The starting design, a 126-residue nanobody, lay across the strands of large ribosomal subunit protein uL18 from Hydrogenobaculum sp., reaching the neighboring helices with its CDR1 and CDR3 loops. All structures and binding outcomes described here were computed rather than measured.

Target sequence: MKLTREEKRIKRHRRIRKKISGTASRPRLCMYRSLNAFYASLVDDITGNAILTVSSLGKEYVDATGKRGGKSIEAVQKVAEILVQKAKEKGIDKAVFDRSGYLYHGKVKAFAEKCRELGLIN

Starting nanobody: QVQLVESGGGLVQPGGSLRLSCVASGFTEDEEFINAMGWFRQAPGKEREGLSRISDDGSSTTSYSDSVKGRFTISRDNAKNTVYLQMNSLKPEDTAVYYCARGLDLYEPRVFWLYWGQGTQVTVSS

Predicted structure:
């Protein structure tokens, strides 16, 4: 293959971003995965800044789970719970989901479905 | 609320030096995993250009664009939540608005830049 797995994801994400944009009142919910961790952000694309970012490496996650890191289904669901709670504290009711160039299954689906269950996305 | 505020810009003669500072505020212990700081610039009519990055993953890792390598030095003072750009041997081509950013360096082809400052003007002219 001519492109790495991550380069392919980035290319797909650029296509998604042509259709999906966030604002301060309805930010873009996106995610990233590394080798050992999961990350999610609410992004205001007008300013170019994240409003908040949550990770399985973050203190809130470690305090809640007793573990640092991970990207299991349990981990992504806990990240979703923390993210939705922090969004509510900032007065954010709804976000636009961005699958971030990942396929919608497994852990990505689990993350999104938890956010939907908690009312952040449709 | 998260803010990045740049300072230290101004007017300088060619060959001169400036030191830019960027102070970060509103980050908590919950966001310590956001491990990278960087400097960018944008000249009128041009796209924003990445200049330098410093990432902390147990040991500071730095990188520089070819346009500034050897002339600019990035450094960080974690106790002050501040990143610096020392700019030496300045040229008229260095005239731009300079921005700092904070993001996630996952040591892949890209850093995911999540927060941006408002910018500070640097003008290099006789």
């Amino acid at each position: 293959m001519k492109l790495t797995r991550e380069e392919k994801r980035i290319k797909r994400h650029r296509r998604i971003r042509k259709k999906i944009s966030g604002t301060a009142s309805r930010p873009r919910l996106c995610m990233y995965r590394s080798l050992n961790a999961f990350y999610a952000s609410l992004v205001d694309d007008i300013t170019g800044n994240a409003i908040l970012t949550v990770s399985s490496l973050g203190k809130e996650y470690v305090d809640a789970t007793g573990k640092r890191g991970g990207k299991s289904i349990e981990a992504v669901q806990k990240v979703a719970e923390i993210l939705v709670q922090k969004a509510k504290e900032k007065g954010i009711d709804k976000a636009v989901f961005d699958r971030s160039g990942y396929l919608y299954h497994g852990k990505v689906k689990a993350f999104a479905e938890k956010c939907r269950e908690l009312g952040l996305i449709n | 609320q998260v803010q990045l505020v740049e300072s230290g810009g101004g007017l300088v003669q060619p060959g001169g030096s400036l030191r830019l500072s960027c102070v970060a505020s509103g980050f908590t212990e919950d966001e310590e995993f956001i491990n990278a700081m960087g400097w960018f610039r944008q000249a009128p009519g041009k796209e924003r250009e990445g200049l330098s990055r410093i990432s902390d993953d147990g040991s500071s890792t730095t990188s520089y664009s070819d346009s500034v390598k050897g002339r600019f030095t990035i450094s960080r003072d974690n106790a002050k939540n501040t990143v610096y750009l020392q700019m030496n041997s300045l040229k008229p081509e260095d005239t731009a608005v300079y921005y700092c950013a904070r993001g996630l360096d996952l040591y892949e082809p890209r850093v995911f830049w999540l927060y941006w400052g408002q910018g500070t003007q640097v003008t290099v002219s006789s």

In CDR1, Phe33 rested on target Tyr39, Thr53, Val54, Ser55, Leu57 and Gly58, while Glu29 and Asp30 met target Lys59 and Glu60. In CDR3, Leu104, Leu106 and Phe112 covered target Tyr32, Ser34 and Tyr39. Binder Leu114 and framework Trp116 made backbone hydrogen bonds to target Ala50 and Asn49, respectively. Each step was compared with the parent sequence, the best design up to that point, and all mutations were in the binder.

In the Phe112Ile mutant, predicted binding was greatly diminished. The CDR3 phenylalanine had lain against target Tyr32, and the variant could not be placed reliably. In this background, the aromatic ring may have helped to seat the loop.

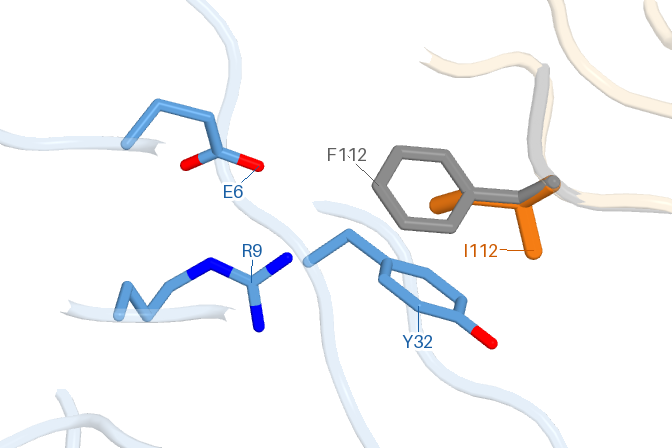
Phe112Ile overlaid on the parent pose near target Glu6, Arg9 and Tyr32, with the old side chain gray, the new one orange and target residues blue. Only one of the repeated predictions is pictured each time, with dashes for its possible hydrogen bonds; the discussion ignores those that don't recur across predictions.

Glu29Phe was predicted to be strongly unfavorable. The CDR1 glutamate had rested against target Lys59, and no dependable pose emerged without it. A phenyl ring offers no charge to complement lysine, which may account for the loss.

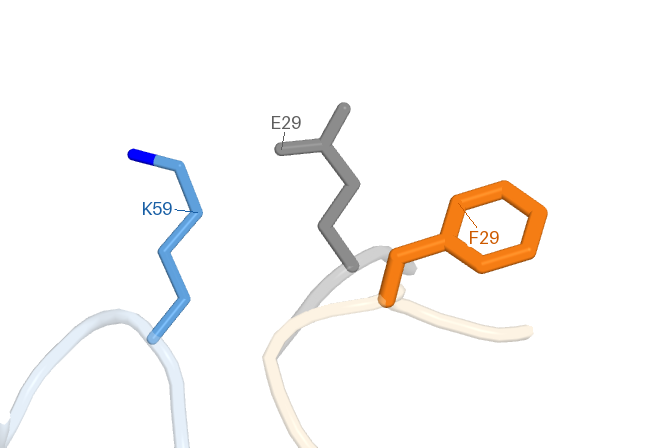
Glu29Phe overlaid on the parent pose beside target Lys59.

Where Leu106Trp was made, computed affinity fell sharply. This CDR3 leucine had fitted against target Ser34 and Tyr39. The variant's position was uncertain, but the much larger indole plausibly exceeded the space available.

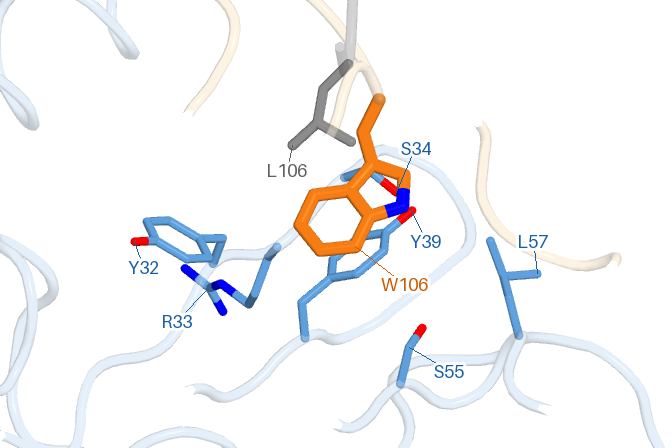
Leu106Trp overlaid on the parent pose near target Tyr32, Ser34 and Tyr39.

Carrying Leu114Trp, the binder was impaired in predicted binding relative to the parent sequence. The leucine had touched target Ala50 and Thr53 while its backbone paired with that of Ala50. Extra bulk may have hindered this close approach of CDR3, although no reliable pose was available to show it.

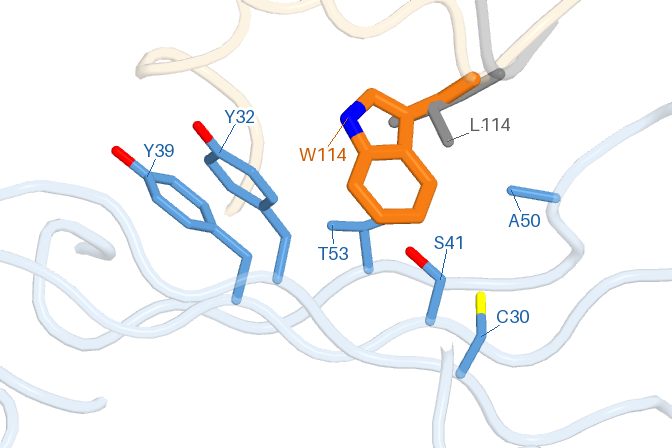
Leu114Trp among target Tyr32, Tyr39, Ser41, Ala50 and Thr53.

Grafting Pro109Asp onto the parent sequence improved its modelled grip, and the mutation was carried forward. The CDR3 proline had only grazed target Glu6, and the aspartate made no lasting contact, though binder Tyr115 now reached target Asn49. The benefit may have been indirect, since replacing proline frees the backbone to adopt other conformations.

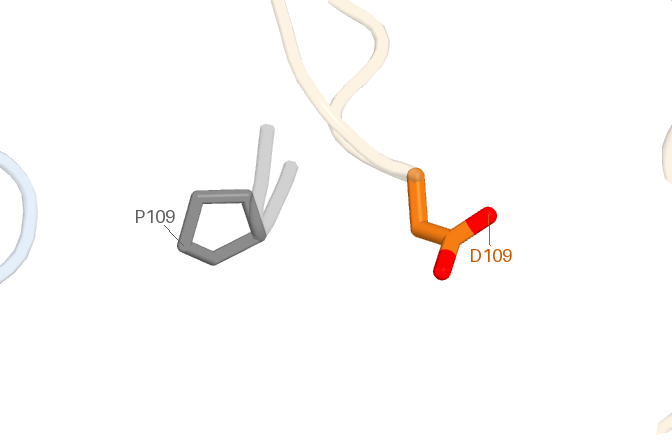
Pro109Asp, with the previous binder overlaid on the new pose.

Binding was computed for Arg110Lys + Leu114Phe, which hurt it severely. In CDR3, Arg110 had touched target Glu6 and Ile10; lysine kept the former contact and hydrogen-bonded to the backbone of target Arg33. Phe114 retained the leucine's interactions and added target Tyr32. Elsewhere, binder Leu106 gained target Ser34 and binder Tyr115 lost target Asn49. These contacts did not explain so large a decline, and neither mutation could be blamed individually.

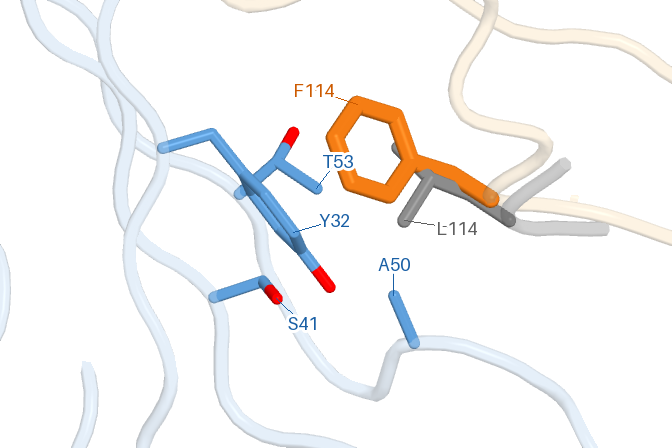
Leu114Phe with target Tyr32, Ser41, Ala50 and Thr53.

The Arg110Pro mutant showed diminished predicted binding. Proline kept neither of the arginine's contacts with target Glu6 and Ile10, and binder Tyr115 parted from target Asn49. A short, constrained residue was probably ill suited to reaching the target helix that bears Glu6.

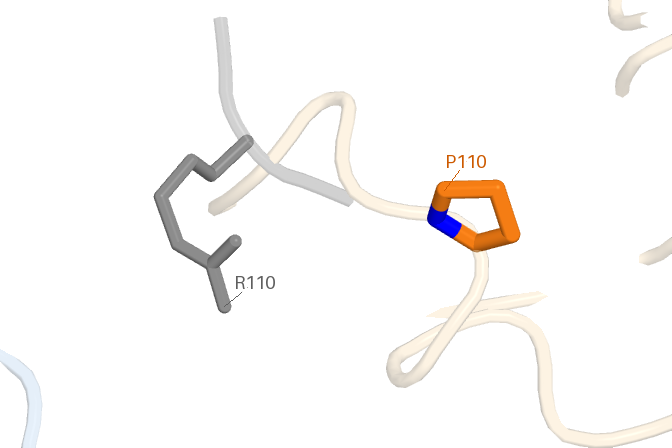
Arg110Pro, with the parent binder overlaid on the new pose.

Tyr115Asp was computed to be highly unfavorable. The CDR3 tyrosine had covered target Asn49 and Ala50, whereas the variant had no well-defined placement. A small carboxylate, costly to remove from water, was presumably a poor substitute for a ring lying on this surface.

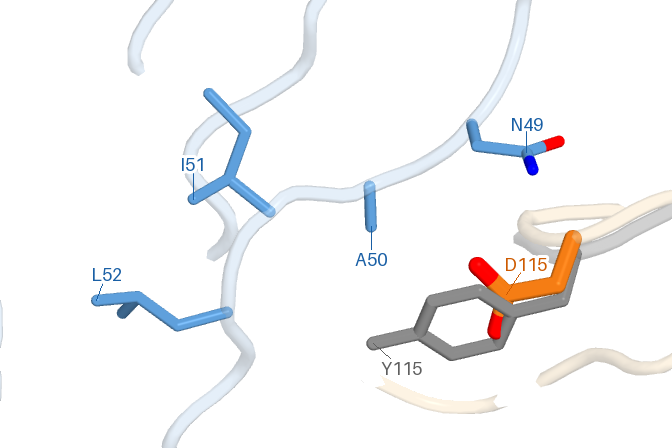
Tyr115Asp overlaid on the parent pose near target Asn49, Ala50, Ile51 and Leu52.

With Leu114Gln, expected affinity dropped steeply, and the complex could not be modelled with confidence. Glutamine could in principle make the same backbone hydrogen bond, so the result suggested that leucine's nonpolar fit against target Ala50 and Thr53 mattered in itself.

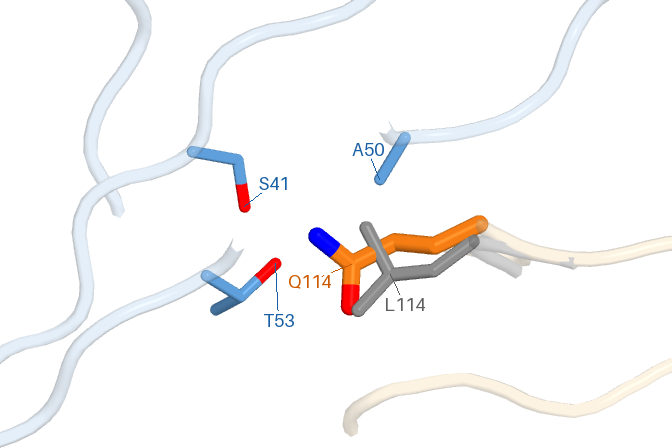
Leu114Gln overlaid on the parent pose near target Ser41, Ala50 and Thr53.

Carrying Asp30Lys + Phe112Ile, the binder was improved in predicted binding, and both mutations joined Pro109Asp in the parent sequence. Binder Asp30 had formed a salt bridge with target Lys86 and a hydrogen bond to the backbone of target Glu60, but had also sat near that glutamate's negative charge. Lys30 simply leaned on Glu60, while Ile112 maintained the contact with target Tyr32. The pose shifted: binder Leu106 gained target Ser34, binder Arg110 exchanged target Ile10 for a hydrogen bond to the target Arg33 backbone, and binder Tyr115 lost target Asn49. Because Phe112Ile alone had fared badly in the starting design, its effect apparently depended on binder position 30, position 109 or both.

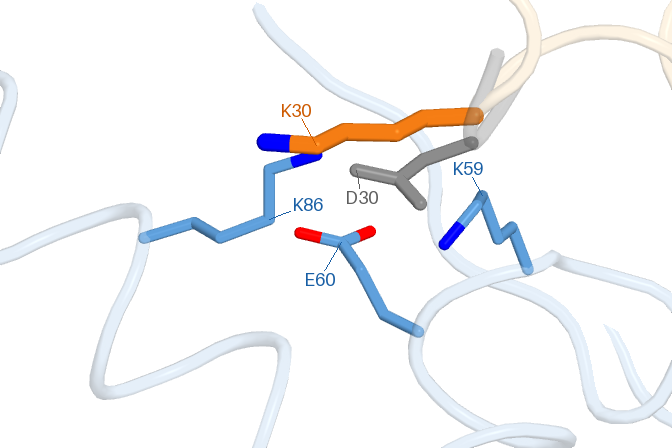
Asp30Lys with target Lys59, Glu60 and Lys86.

Introducing Tyr115Arg into the parent sequence greatly loosened its modelled grip. The tyrosine had still been resting on target Ala50, and the variant yielded no trustworthy pose. With both charges disfavored here, loss of the aromatic ring seemed the likelier cause.

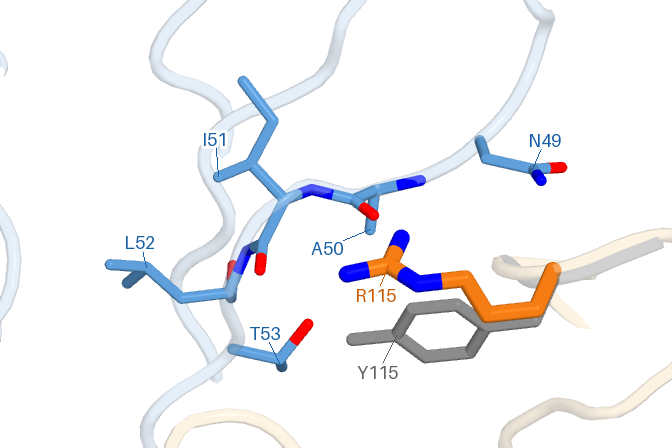
Tyr115Arg overlaid on the parent pose along target Asn49 to Thr53.

Binding was modelled for Glu29Ser, which weakened it markedly and left the pose unresolved. Serine is polar but lacks the length and charge that glutamate had presented to target Lys59, suggesting that polarity alone was insufficient.

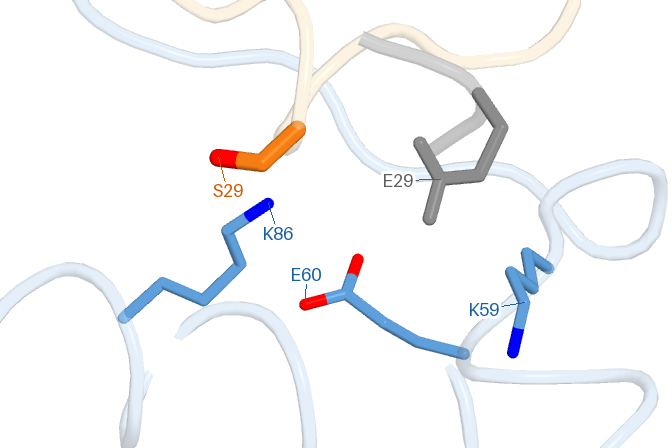
Glu29Ser overlaid on the parent pose near target Lys59, Glu60 and Lys86.

In the Lys30Glu mutant, predicted binding was roughly preserved, and the parent sequence kept its lysine. Where lysine had touched only target Glu60, glutamate lay along Gly58, Lys59 and Glu60 and hydrogen-bonded to the backbones of the latter two. These additions may have offset renewed repulsion from Glu60. The result also cautioned against attributing the earlier paired gain simply to charge reversal.

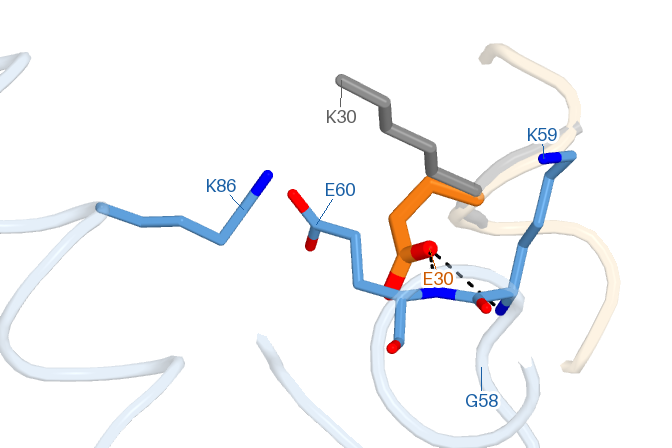
Lys30Glu with target Gly58, Lys59, Glu60 and Lys86.

Tyr107Lys was predicted to be favorable and was carried forward. The pose shifted, but neither side chain at this CDR3 position made a persistent contact with the target, so direct interactions did not explain the gain.

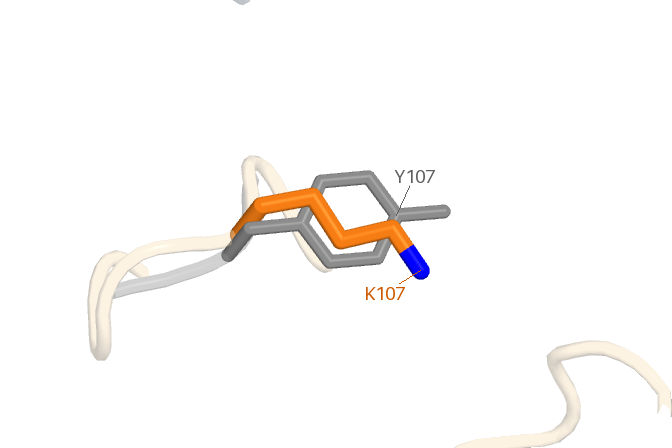
The Tyr107Lys site on the binder.

Where Glu29Phe was made in this newer parent sequence, computed affinity again fell sharply. The phenylalanine did not take up the glutamate's contact with target Lys59, and binder Lys30 lost target Glu60. Glu29 thus appeared to help hold this stretch of CDR1 against the target helix.

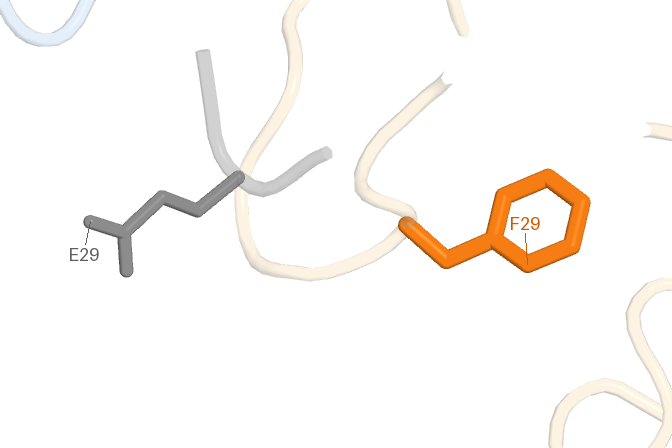
Glu29Phe, with the parent binder overlaid on the new pose.

Carrying Glu29Phe + Phe33Gly, the binder was severely impaired in predicted binding. Contacts with target Lys59 and Glu60 disappeared, and glycine only skimmed the broad patch that binder Phe33 had covered. In the shifted pose, binder Glu32 made a backbone hydrogen bond to target Ser55, while binder Ile34 touched target Thr53 and binder Tyr115 hydrogen-bonded to it. Since Glu29Phe alone was already very damaging, the separate cost of Phe33Gly remained unknown.

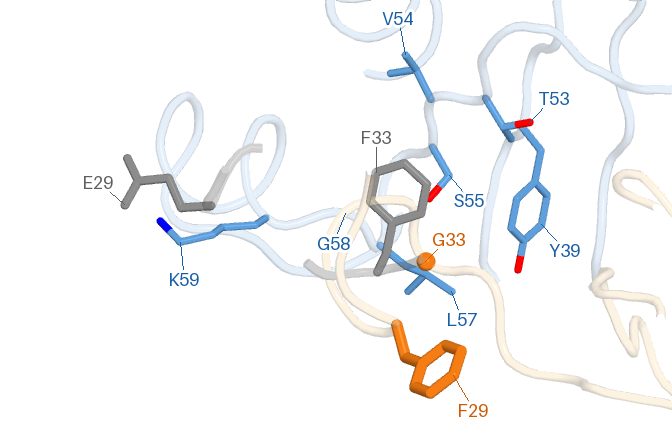
Glu29Phe + Phe33Gly near target Tyr39, Thr53, Ser55, Leu57 and Lys59.

The best design of the series was Asp30Lys + Tyr107Lys + Pro109Asp + Phe112Ile. It ranked far above the start in predicted binding, and its interface was modelled with confidence.

Its sequence: QVQLVESGGGLVQPGGSLRLSCVASGFTEKEEFINAMGWFRQAPGKEREGLSRISDDGSSTTSYSDSVKGRFTISRDNAKNTVYLQMNSLKPEDTAVYYCARGLDLKEDRVIWLYWGQGTQVTVSS

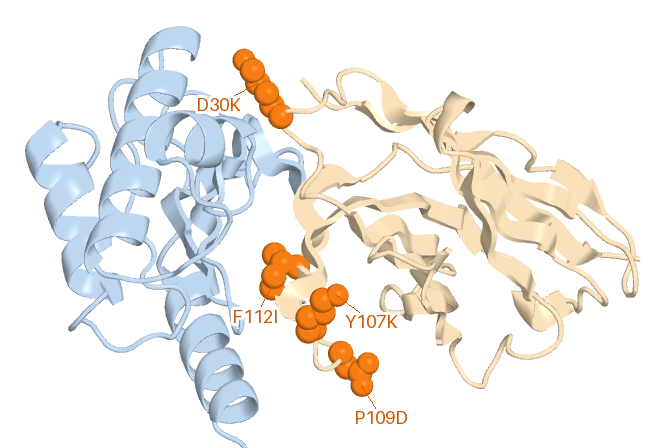
The whole final complex, with the target pale blue, the binder pale orange and the side chains that differ from the start as orange spheres.

Against this target, the predictions favored a nonpolar center flanked by charged contacts. Binder Phe33, Leu104 and Leu106 gathered around target Tyr39, although the first two were never varied alone. Leucine was preferred at binder position 114, where the backbone paired with target Ala50, and tyrosine at 115, next to the backbone hydrogen bond from Trp116. On the flanks, the models favored binder Glu29 against target Lys59 and binder Arg110, which in the best design formed a salt bridge with target Glu6 and a hydrogen bond to the target Arg33 backbone.

Binder position 30 accepted lysine or glutamate, and isoleucine at 112 served against target Tyr32 only in the company of other mutations. Binder Lys107 and Asp109 were favored without steady target contact. The predictions argued against tryptophan at binder position 106 or 114, glutamine at 114, either charge at 115, proline at 110 and loss of the glutamate at 29.